The target is a DUF4032 domain-containing protein from unclassified Verrucomicrobiota.

Target sequence: MKRAKTAADTLSDIALRRSAVYKEFLAEREEILKHKWLESEKAGHDIGYDKALLDWIMNHRDKWRNSYRRGAPPAGR

Starting nanobody, numbered sequentially along the chain: QVQLVESGGGLVQAGGSLRLSCAASGSISGFSYMGWYRQAPGKQRELVAAITSYGTVSYADSVKGRFTLSRDNAKNTVYLQMNSLKPEDTAVYYCNVYRSSDYWGQGTQVTVSS

Backbone model:
């Protein structure tokens, strides 16, 4: 490290990390809602958020998260 | 902040049963889901079963009909009843809670011998 970290620098790093976590949460929520819409169209009725969430976690989440995090800003995810 | 304490793992003969417990300390108000993952030697961690805050449950295909996930809201505890165990169920089982981020237990070993 070429310059010493201050308490303010450390707090700023924590805030950026929390922002990145929240941004990922929102992005994932949008993907789950899209997934729900697509699966509901296939089923011919609204399958509900809970079922879409569980199907997402089981079948899609790991791939999506890996791809998202590879493209994410370097904010210490 | 949430701490998860798993119990109930061990060594069991094929065809046998085990019941895993995961007790959450701290507030889990507003959680999205709780569940169990497992990781066998040389394999990636996989989701086994999950329950949402509204009580909807889903299972991996490999365990459907043999495992049952339930939740005791009064104790902030989830249970995984594992019946008809097979050697391929051998793994470290991890409890997971998602609220604003993932919280993980330390894992409990399940070993199924032939």
């Amino acid at each position: 490290m070429k310059r010493a970290k201050t308490a303010a620098d450390t707090l700023s790093d924590i805030a950026l990390r929390r922002s990145a976590v929240y941004k990922e949460f929102l992005a994932e929520r949008e993907e789950i809602l899209k997934h729900k819409w697509l699966e509901s169209e296939k089923a011919g009725h609204d399958i509900g958020y809970d079922k879409a969430l569980l199907d997402w976690i089981m079948n899609h989440r790991d791939k999506w998260r890996n791809s998202y995090r590879r493209g994410a800003p370097p904010a210490g995810r | 902040q949430v701490q998860l304490v798993e119990s109930g793992g061990g060594l069991v003969q094929a065809g046998g049963s085990l019941r895993l417990s995961c007790a959450a300390s701290g507030s889990i108000s507003g959680f999205s889901y709780m569940g169990w993952y497992r990781q066998a030697p040389g394999k990636q961690r996989e989701l086994v079963a999950a329950i949402t805050s509204y009580g909807t449950v889903s299972y991996a295909d490999s365990v459907k009909g043999r495992f049952t996930l339930s939740r005791d809201n009064a104790k902030n505890t989830v249970y995984l009843q594992m019946n008809s165990l097979k050697p391929e169920d051998t793994a470290v089982y991890y409890c997971n809670v998602y609220r604003s981020s993932d919280y993980w237990g330390q894992g409990t070993q399940v070993t199924v011998s032939s």

All structures and binding outcomes here are computer predictions, not measurements.

## Position 54

What does Tyr54Gly do in the nanobody's CDR2 loop, where the tyrosine rests against the target's Asp50? Computed binding goes up, and this becomes the working design. Gly54 only grazes Asp50, and the binder's Thr56 loses its hydrogen bond to that residue. Since contacts are lost, they don't explain the gain; perhaps a bulky ring sits poorly beside the charged aspartate.

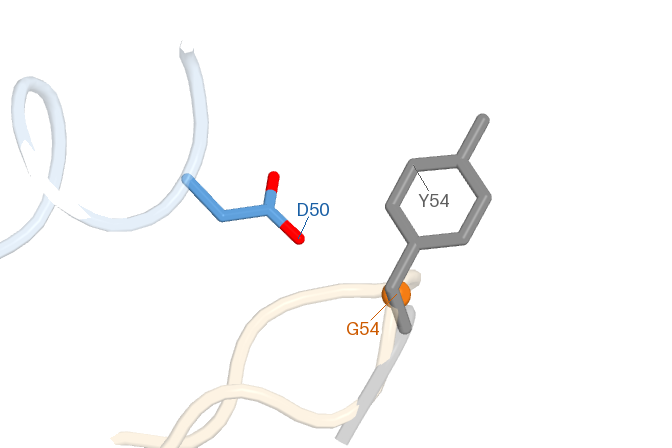
Tyr54Gly near Asp50, with the old side chain in gray, the new in orange and target residues in blue. Throughout, dashed lines are the polar contacts of just the one model drawn; the text counts only contacts that most of the models share.

## Position 100

How does Ser100Val fare in CDR3, where the serine lies against the target's Phe25? It is predicted to strengthen binding and is kept. Valine touches the same ring, and its nonpolar branches probably suit an aromatic surface better than serine's hydroxyl does.

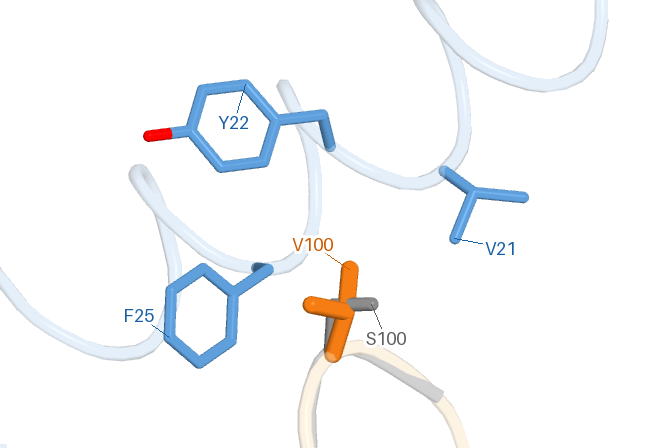
Ser100Val with the target's Val21, Tyr22 and Phe25.

## Position 102

CDR3's Asp102 forms salt bridges with the target's Arg61 and Arg65, so what happens with the longer Asp102Glu? The variant scores below the working design, and aspartate stays. Glutamate makes both bridges too, leaving no clear cause, though its extra flexibility may carry a cost.

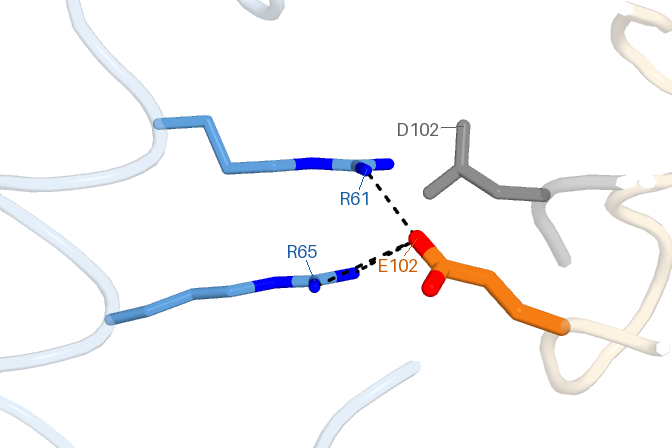
Asp102Glu with the target's Arg61 and Arg65.

## Positions 33 and 56

What comes of pairing Tyr33His with Thr56Ala? Tyr33, in CDR1, lies against the target's Ile57 and Arg61 and hydrogen-bonds to the arginine, while Thr56, in CDR2, touches Leu54.

The predicted effect is positive, and both mutations carry forward. His33 keeps the Ile57 contact and the hydrogen bond with a smaller ring, and Ala56 settles against Asp50. Smaller side chains may fit more comfortably here, but neither mutation can be credited separately.

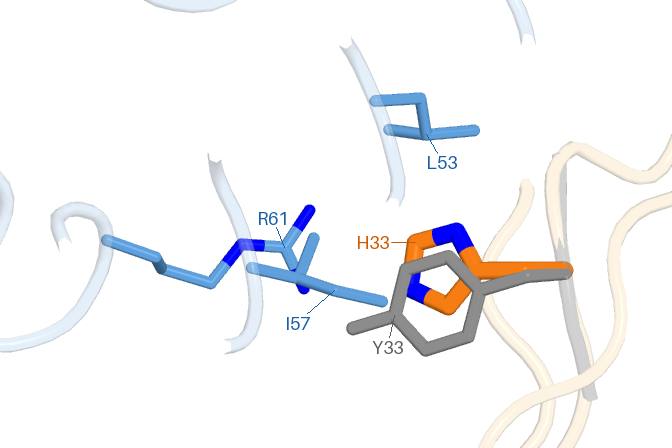
Tyr33His with the target's Leu53, Ile57 and Arg61.

## Position 98

What follows from Tyr98Val, at a CDR3 residue that leans on the target's Phe25? Computed binding goes down sharply, so the tyrosine stays. Val98 misses Phe25 and only brushes Arg61. That arginine gains a salt bridge with the binder's Asp102 but loses its hydrogen bond to His33. Valine is hydrophobic, yet probably too short to replace a contact between two aromatic rings.

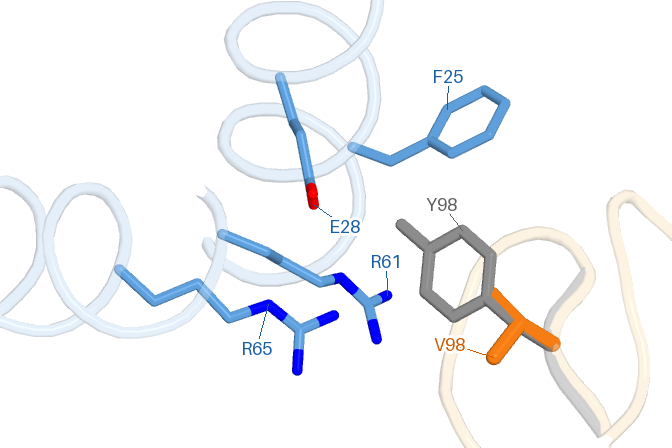
Tyr98Val with the target's Phe25, Glu28, Arg61 and Arg65.

## Positions 101 and 102

How do Ser101Asp and Asp102Glu behave together in CDR3? Ser101 skims the target's Val21, and Asp102 now bridges to Arg65 alone.

Predicted binding is essentially unchanged, and neither is adopted. Asp101 sits more closely against Val21, while Glu102 keeps the bridge. The added contact might offset a cost from glutamate, but the design has also changed since glutamate was tried alone.

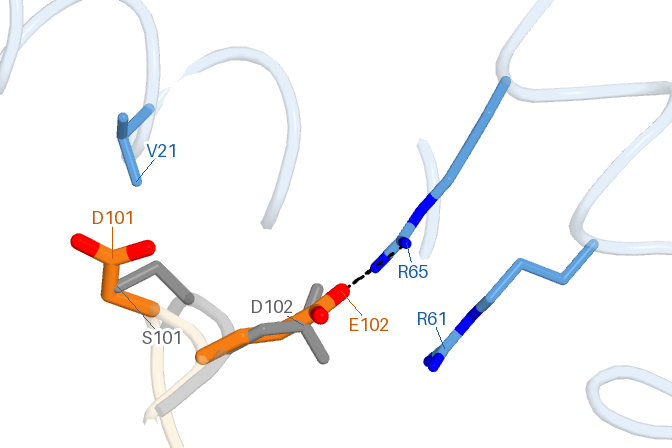
Ser101Asp and Asp102Glu with the target's Val21, Arg61 and Arg65.

## A serine at 102

What does Asp102Ser do, given the aspartate's salt bridge to the target's Arg65? It is predicted to weaken binding greatly and is dropped. Ser102 makes no lasting contact with the target. The much larger penalty than with glutamate suggests that negative charge matters more here than exact side-chain length.

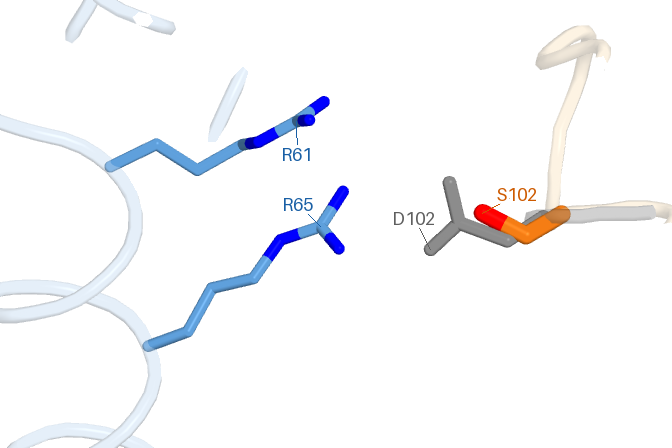
Asp102Ser with the target's Arg61 and Arg65.

## Positions 57 and 98

What about Val57Thr with Tyr98Asn? The binder's Val57, in CDR2, lightly touches the target's Leu54, and Tyr98 rests on Phe25.

The pair scores far below the working design and is set aside. No reliable bound arrangement emerges, so there are no new contacts to read. Losing the ring is the likelier cause, given the valine result at 98, though Thr57 may contribute.

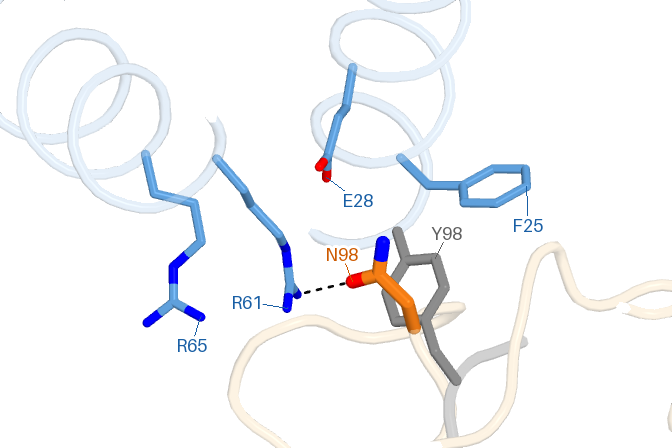
Tyr98Asn with the target's Phe25, Glu28, Arg61 and Arg65.

## Positions 55 and 102

How does the design respond to Gly55His plus Asp102Gln? Gly55, in CDR2, grazes the target's Asp50, while Asp102 pairs with Arg65.

The predicted effect is strongly negative, and both are discarded. The nanobody's placement becomes uncertain. Glutamine can hydrogen-bond but cannot form a salt bridge, so lost charge is a plausible cause, with the histidine's share unknown.

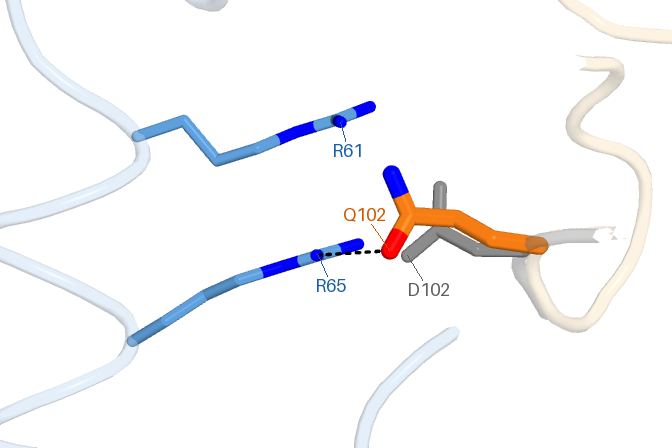
Asp102Gln with the target's Arg61 and Arg65.

## Positions 56 and 100

What happens when Ala56Lys accompanies Val100Ser? Ala56 sits against the target's Asp50, and Val100 against Tyr22 and Phe25.

Computed binding drops steeply, leaving the working design as it was. There is no dependable model of the complex. Serine undoes an earlier hydrophobic gain, and lysine, though opposite in charge to Asp50, could be repelled by the target's neighboring Lys51. The two effects can't be separated.

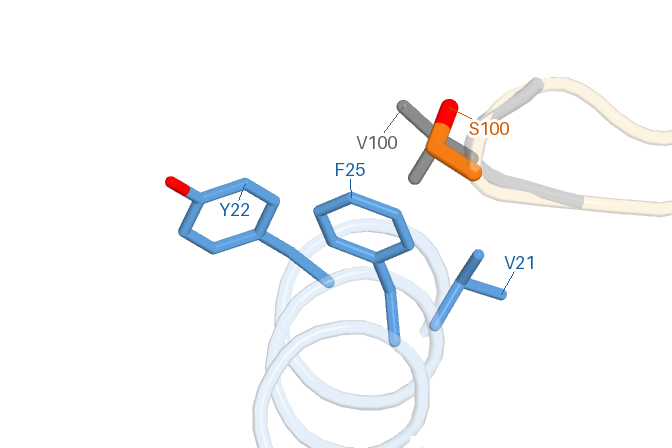
Val100Ser with the target's Val21, Tyr22 and Phe25, the variant overlaid on the earlier design's pose.

## Position 56

What does Ala56Leu make of alanine's contact with the target's Asp50? It scores about level with the working design, which keeps alanine. Leucine reaches Asp50, Lys51 and Leu54, so there is room for it. Any benefit from touching Leu54 may be canceled by covering charged neighbors with a nonpolar group.

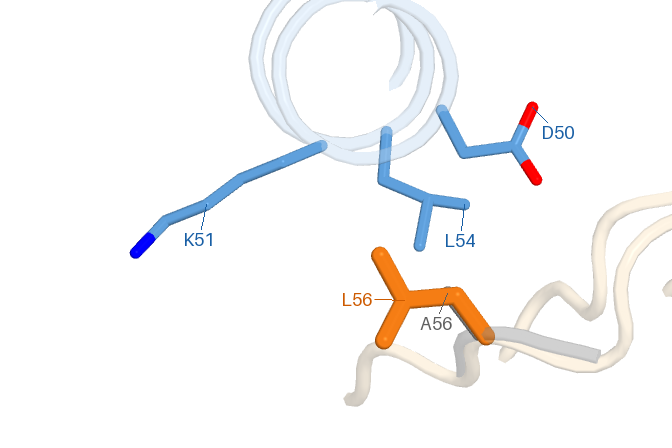
Ala56Leu with the target's Asp50, Lys51 and Leu54.

## Positions 54 and 98

Where does Gly54Leu combined with Tyr98Asn lead? Gly54 has only a glancing contact with the target's Asp50, whereas Tyr98 lies against Phe25.

The combination is predicted to weaken binding severely and goes no further. It cannot be placed on the target with confidence. Asn98 has now appeared in two steep declines with different partners, which points toward the missing tyrosine and says little about leucine at 54.

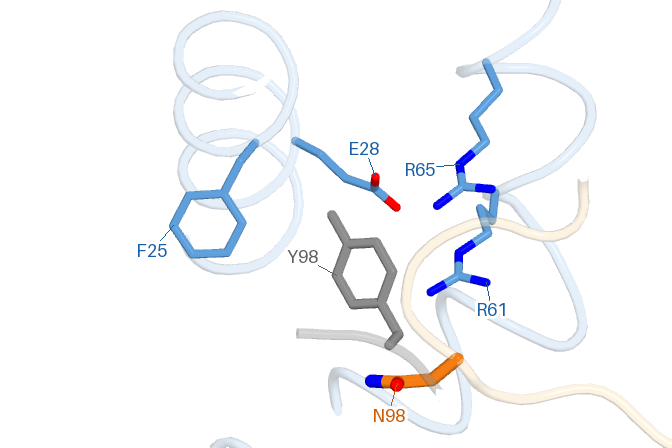
Tyr98Asn with the target's Phe25, Glu28, Arg61 and Arg65.

## A proline at 54

What if Gly54Pro puts a rigid residue where glycine just brushes the target's Asp50? Computed binding holds steady, and glycine remains. Proline makes fuller contact with Asp50. Its tolerance suggests that glycine's earlier advantage owes more to shedding the large tyrosine than to backbone flexibility.

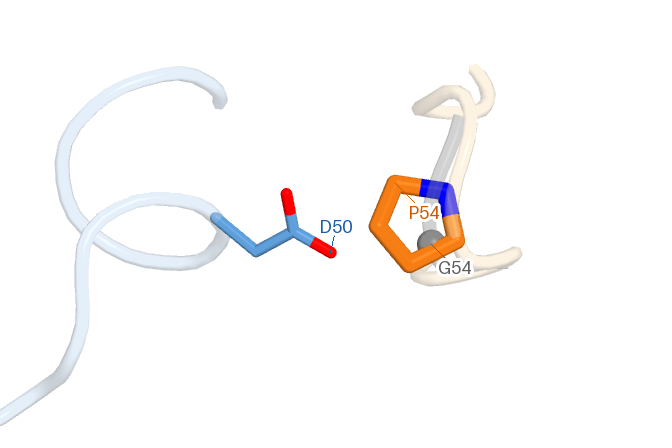
Gly54Pro with the target's Asp50.

## Positions 55 and 101

How do Gly55Asn and Ser101Arg fare as a pair? Both original residues are at the fringe, Gly55 skimming the target's Asp50 and Ser101 its Val21.

The variant scores above the working design and replaces it. Asn55 has no consistent target contact, and Arg101 still only grazes Val21, so the contacts don't account for the gain. Loop shape or longer-range electrostatics could be involved, through either mutation or both.

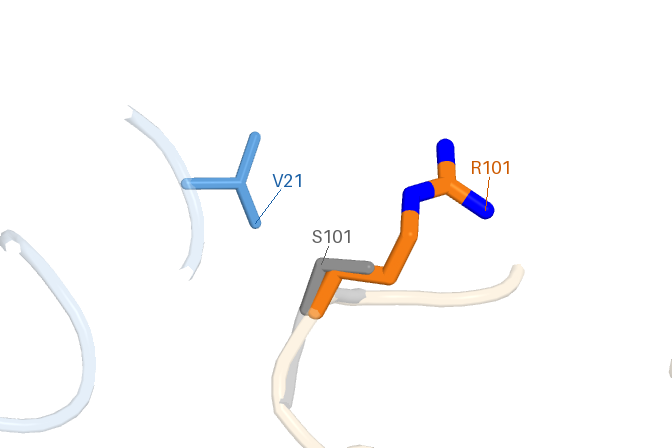
Ser101Arg with the target's Val21.

## Position 58

What does Ser58Thr change in CDR2, where the serine touches the target's Leu54? The predicted effect is neutral, so serine is retained. Threonine contacts the same leucine, and its extra methyl group seems to fit without adding anything useful.

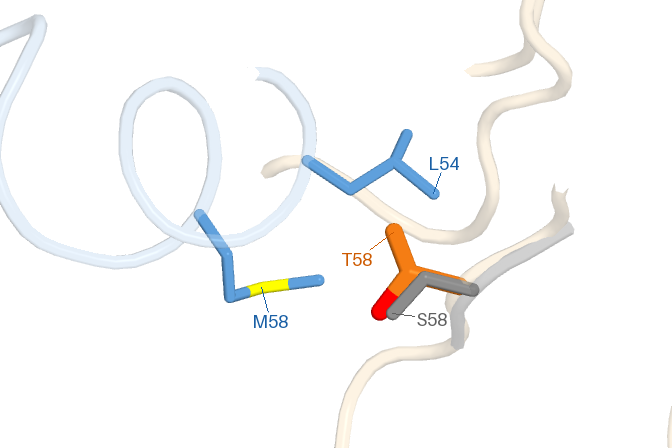
Ser58Thr with the target's Leu54 and Met58, the old binder overlaid on the new pose.

## Positions 50 and 98

What results from Ala50Thr with Tyr98His? The binder's Ala50, in CDR2, lightly touches the target's Leu54 and Ile57, and Tyr98 meets Phe25.

Computed binding falls a long way, and neither mutation is kept. No trustworthy binding position is found. Histidine's smaller, more polar ring may be a poor substitute against Phe25, although threonine could also crowd the target helix.

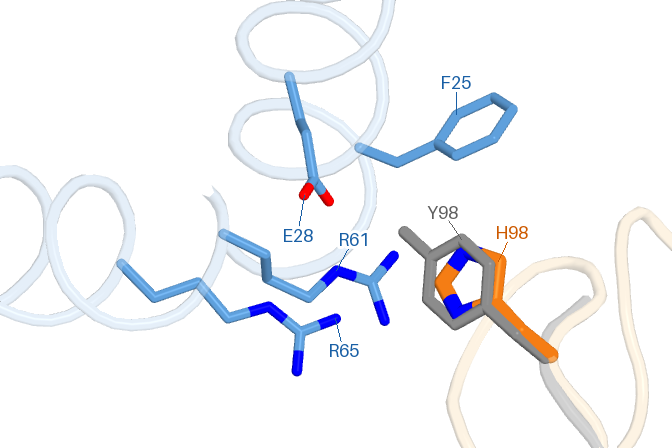
Tyr98His with the target's Phe25, Glu28, Arg61 and Arg65, the variant overlaid on the earlier design's pose.

## Positions 98 and 100

What do Tyr98Pro and Val100Ile do, when both original residues press on the target's Phe25? Their predicted effect is heavily negative, and the working design stands. How the variant would sit is unresolved. Isoleucine is a conservative change, so suspicion falls on proline, which removes the aromatic ring and may distort CDR3, though neither is tested alone.

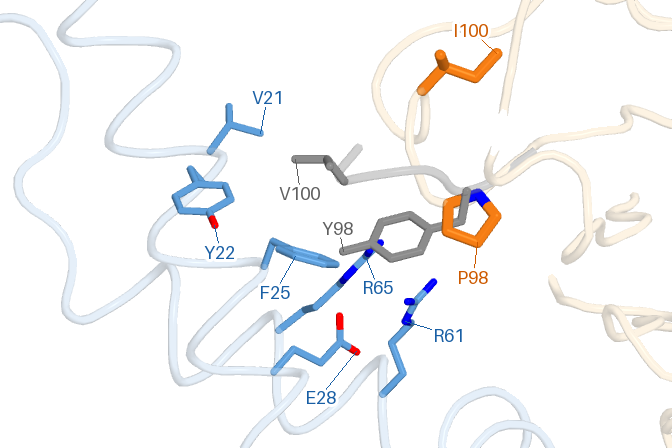
Tyr98Pro and Val100Ile with the target's Val21, Tyr22, Phe25, Glu28, Arg61 and Arg65, the variant overlaid on the earlier design's pose.

## What the target wants

The best design carries Tyr33His, Tyr54Gly, Gly55Asn, Thr56Ala, Ser100Val and Ser101Arg. Its predicted binding is far stronger than the starting nanobody's, and its interface is modelled with confidence.

Final sequence: QVQLVESGGGLVQAGGSLRLSCAASGSISGFSHMGWYRQAPGKQRELVAAITSGNAVSYADSVKGRFTLSRDNAKNTVYLQMNSLKPEDTAVYYCNVYRVRDYWGQGTQVTVSS

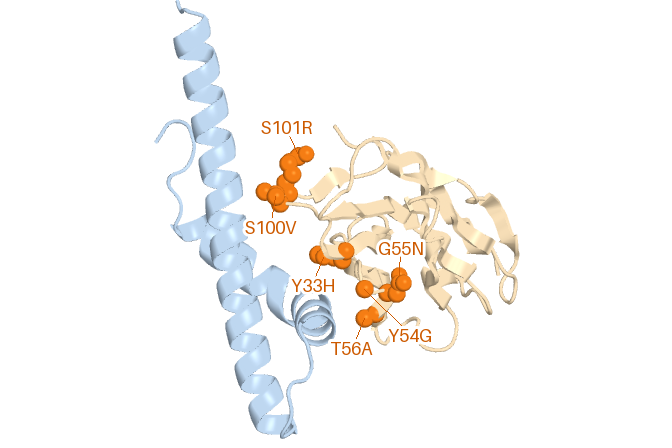
The final complex, with the target pale blue, the binder pale orange and side chains that differ from the start as orange spheres.

The predictions favor a CDR3 that meets this helical target with both nonpolar packing and charge. Against the target's Phe25, they prefer tyrosine at binder position 98 and a compact hydrophobic residue, valine, at 100. Facing Arg61 and Arg65, they call for an acid at 102, preferably aspartate.

Elsewhere, the binder's His33 rests on the target's Ile57, framework Leu47 covers Ile57 and Met58, and Ser58 touches Leu54. The binder's Thr52 hydrogen-bonds to Asp50 and lies against Leu54. Positions 47 and 52 are never varied, so their importance is inferred from structure alone. Near Asp50, glycine or proline suits position 54, and alanine or leucine suits 56. Asn55 and Arg101 are supported only as a pair.

The predictions argue against a bulky tyrosine at 54, serine at 100 and, most strongly, giving up the tyrosine at 98 or the negative charge at 102. They also offer little reward for extra contact in itself, since fuller packing at 54 or 56 leaves computed binding about where it was.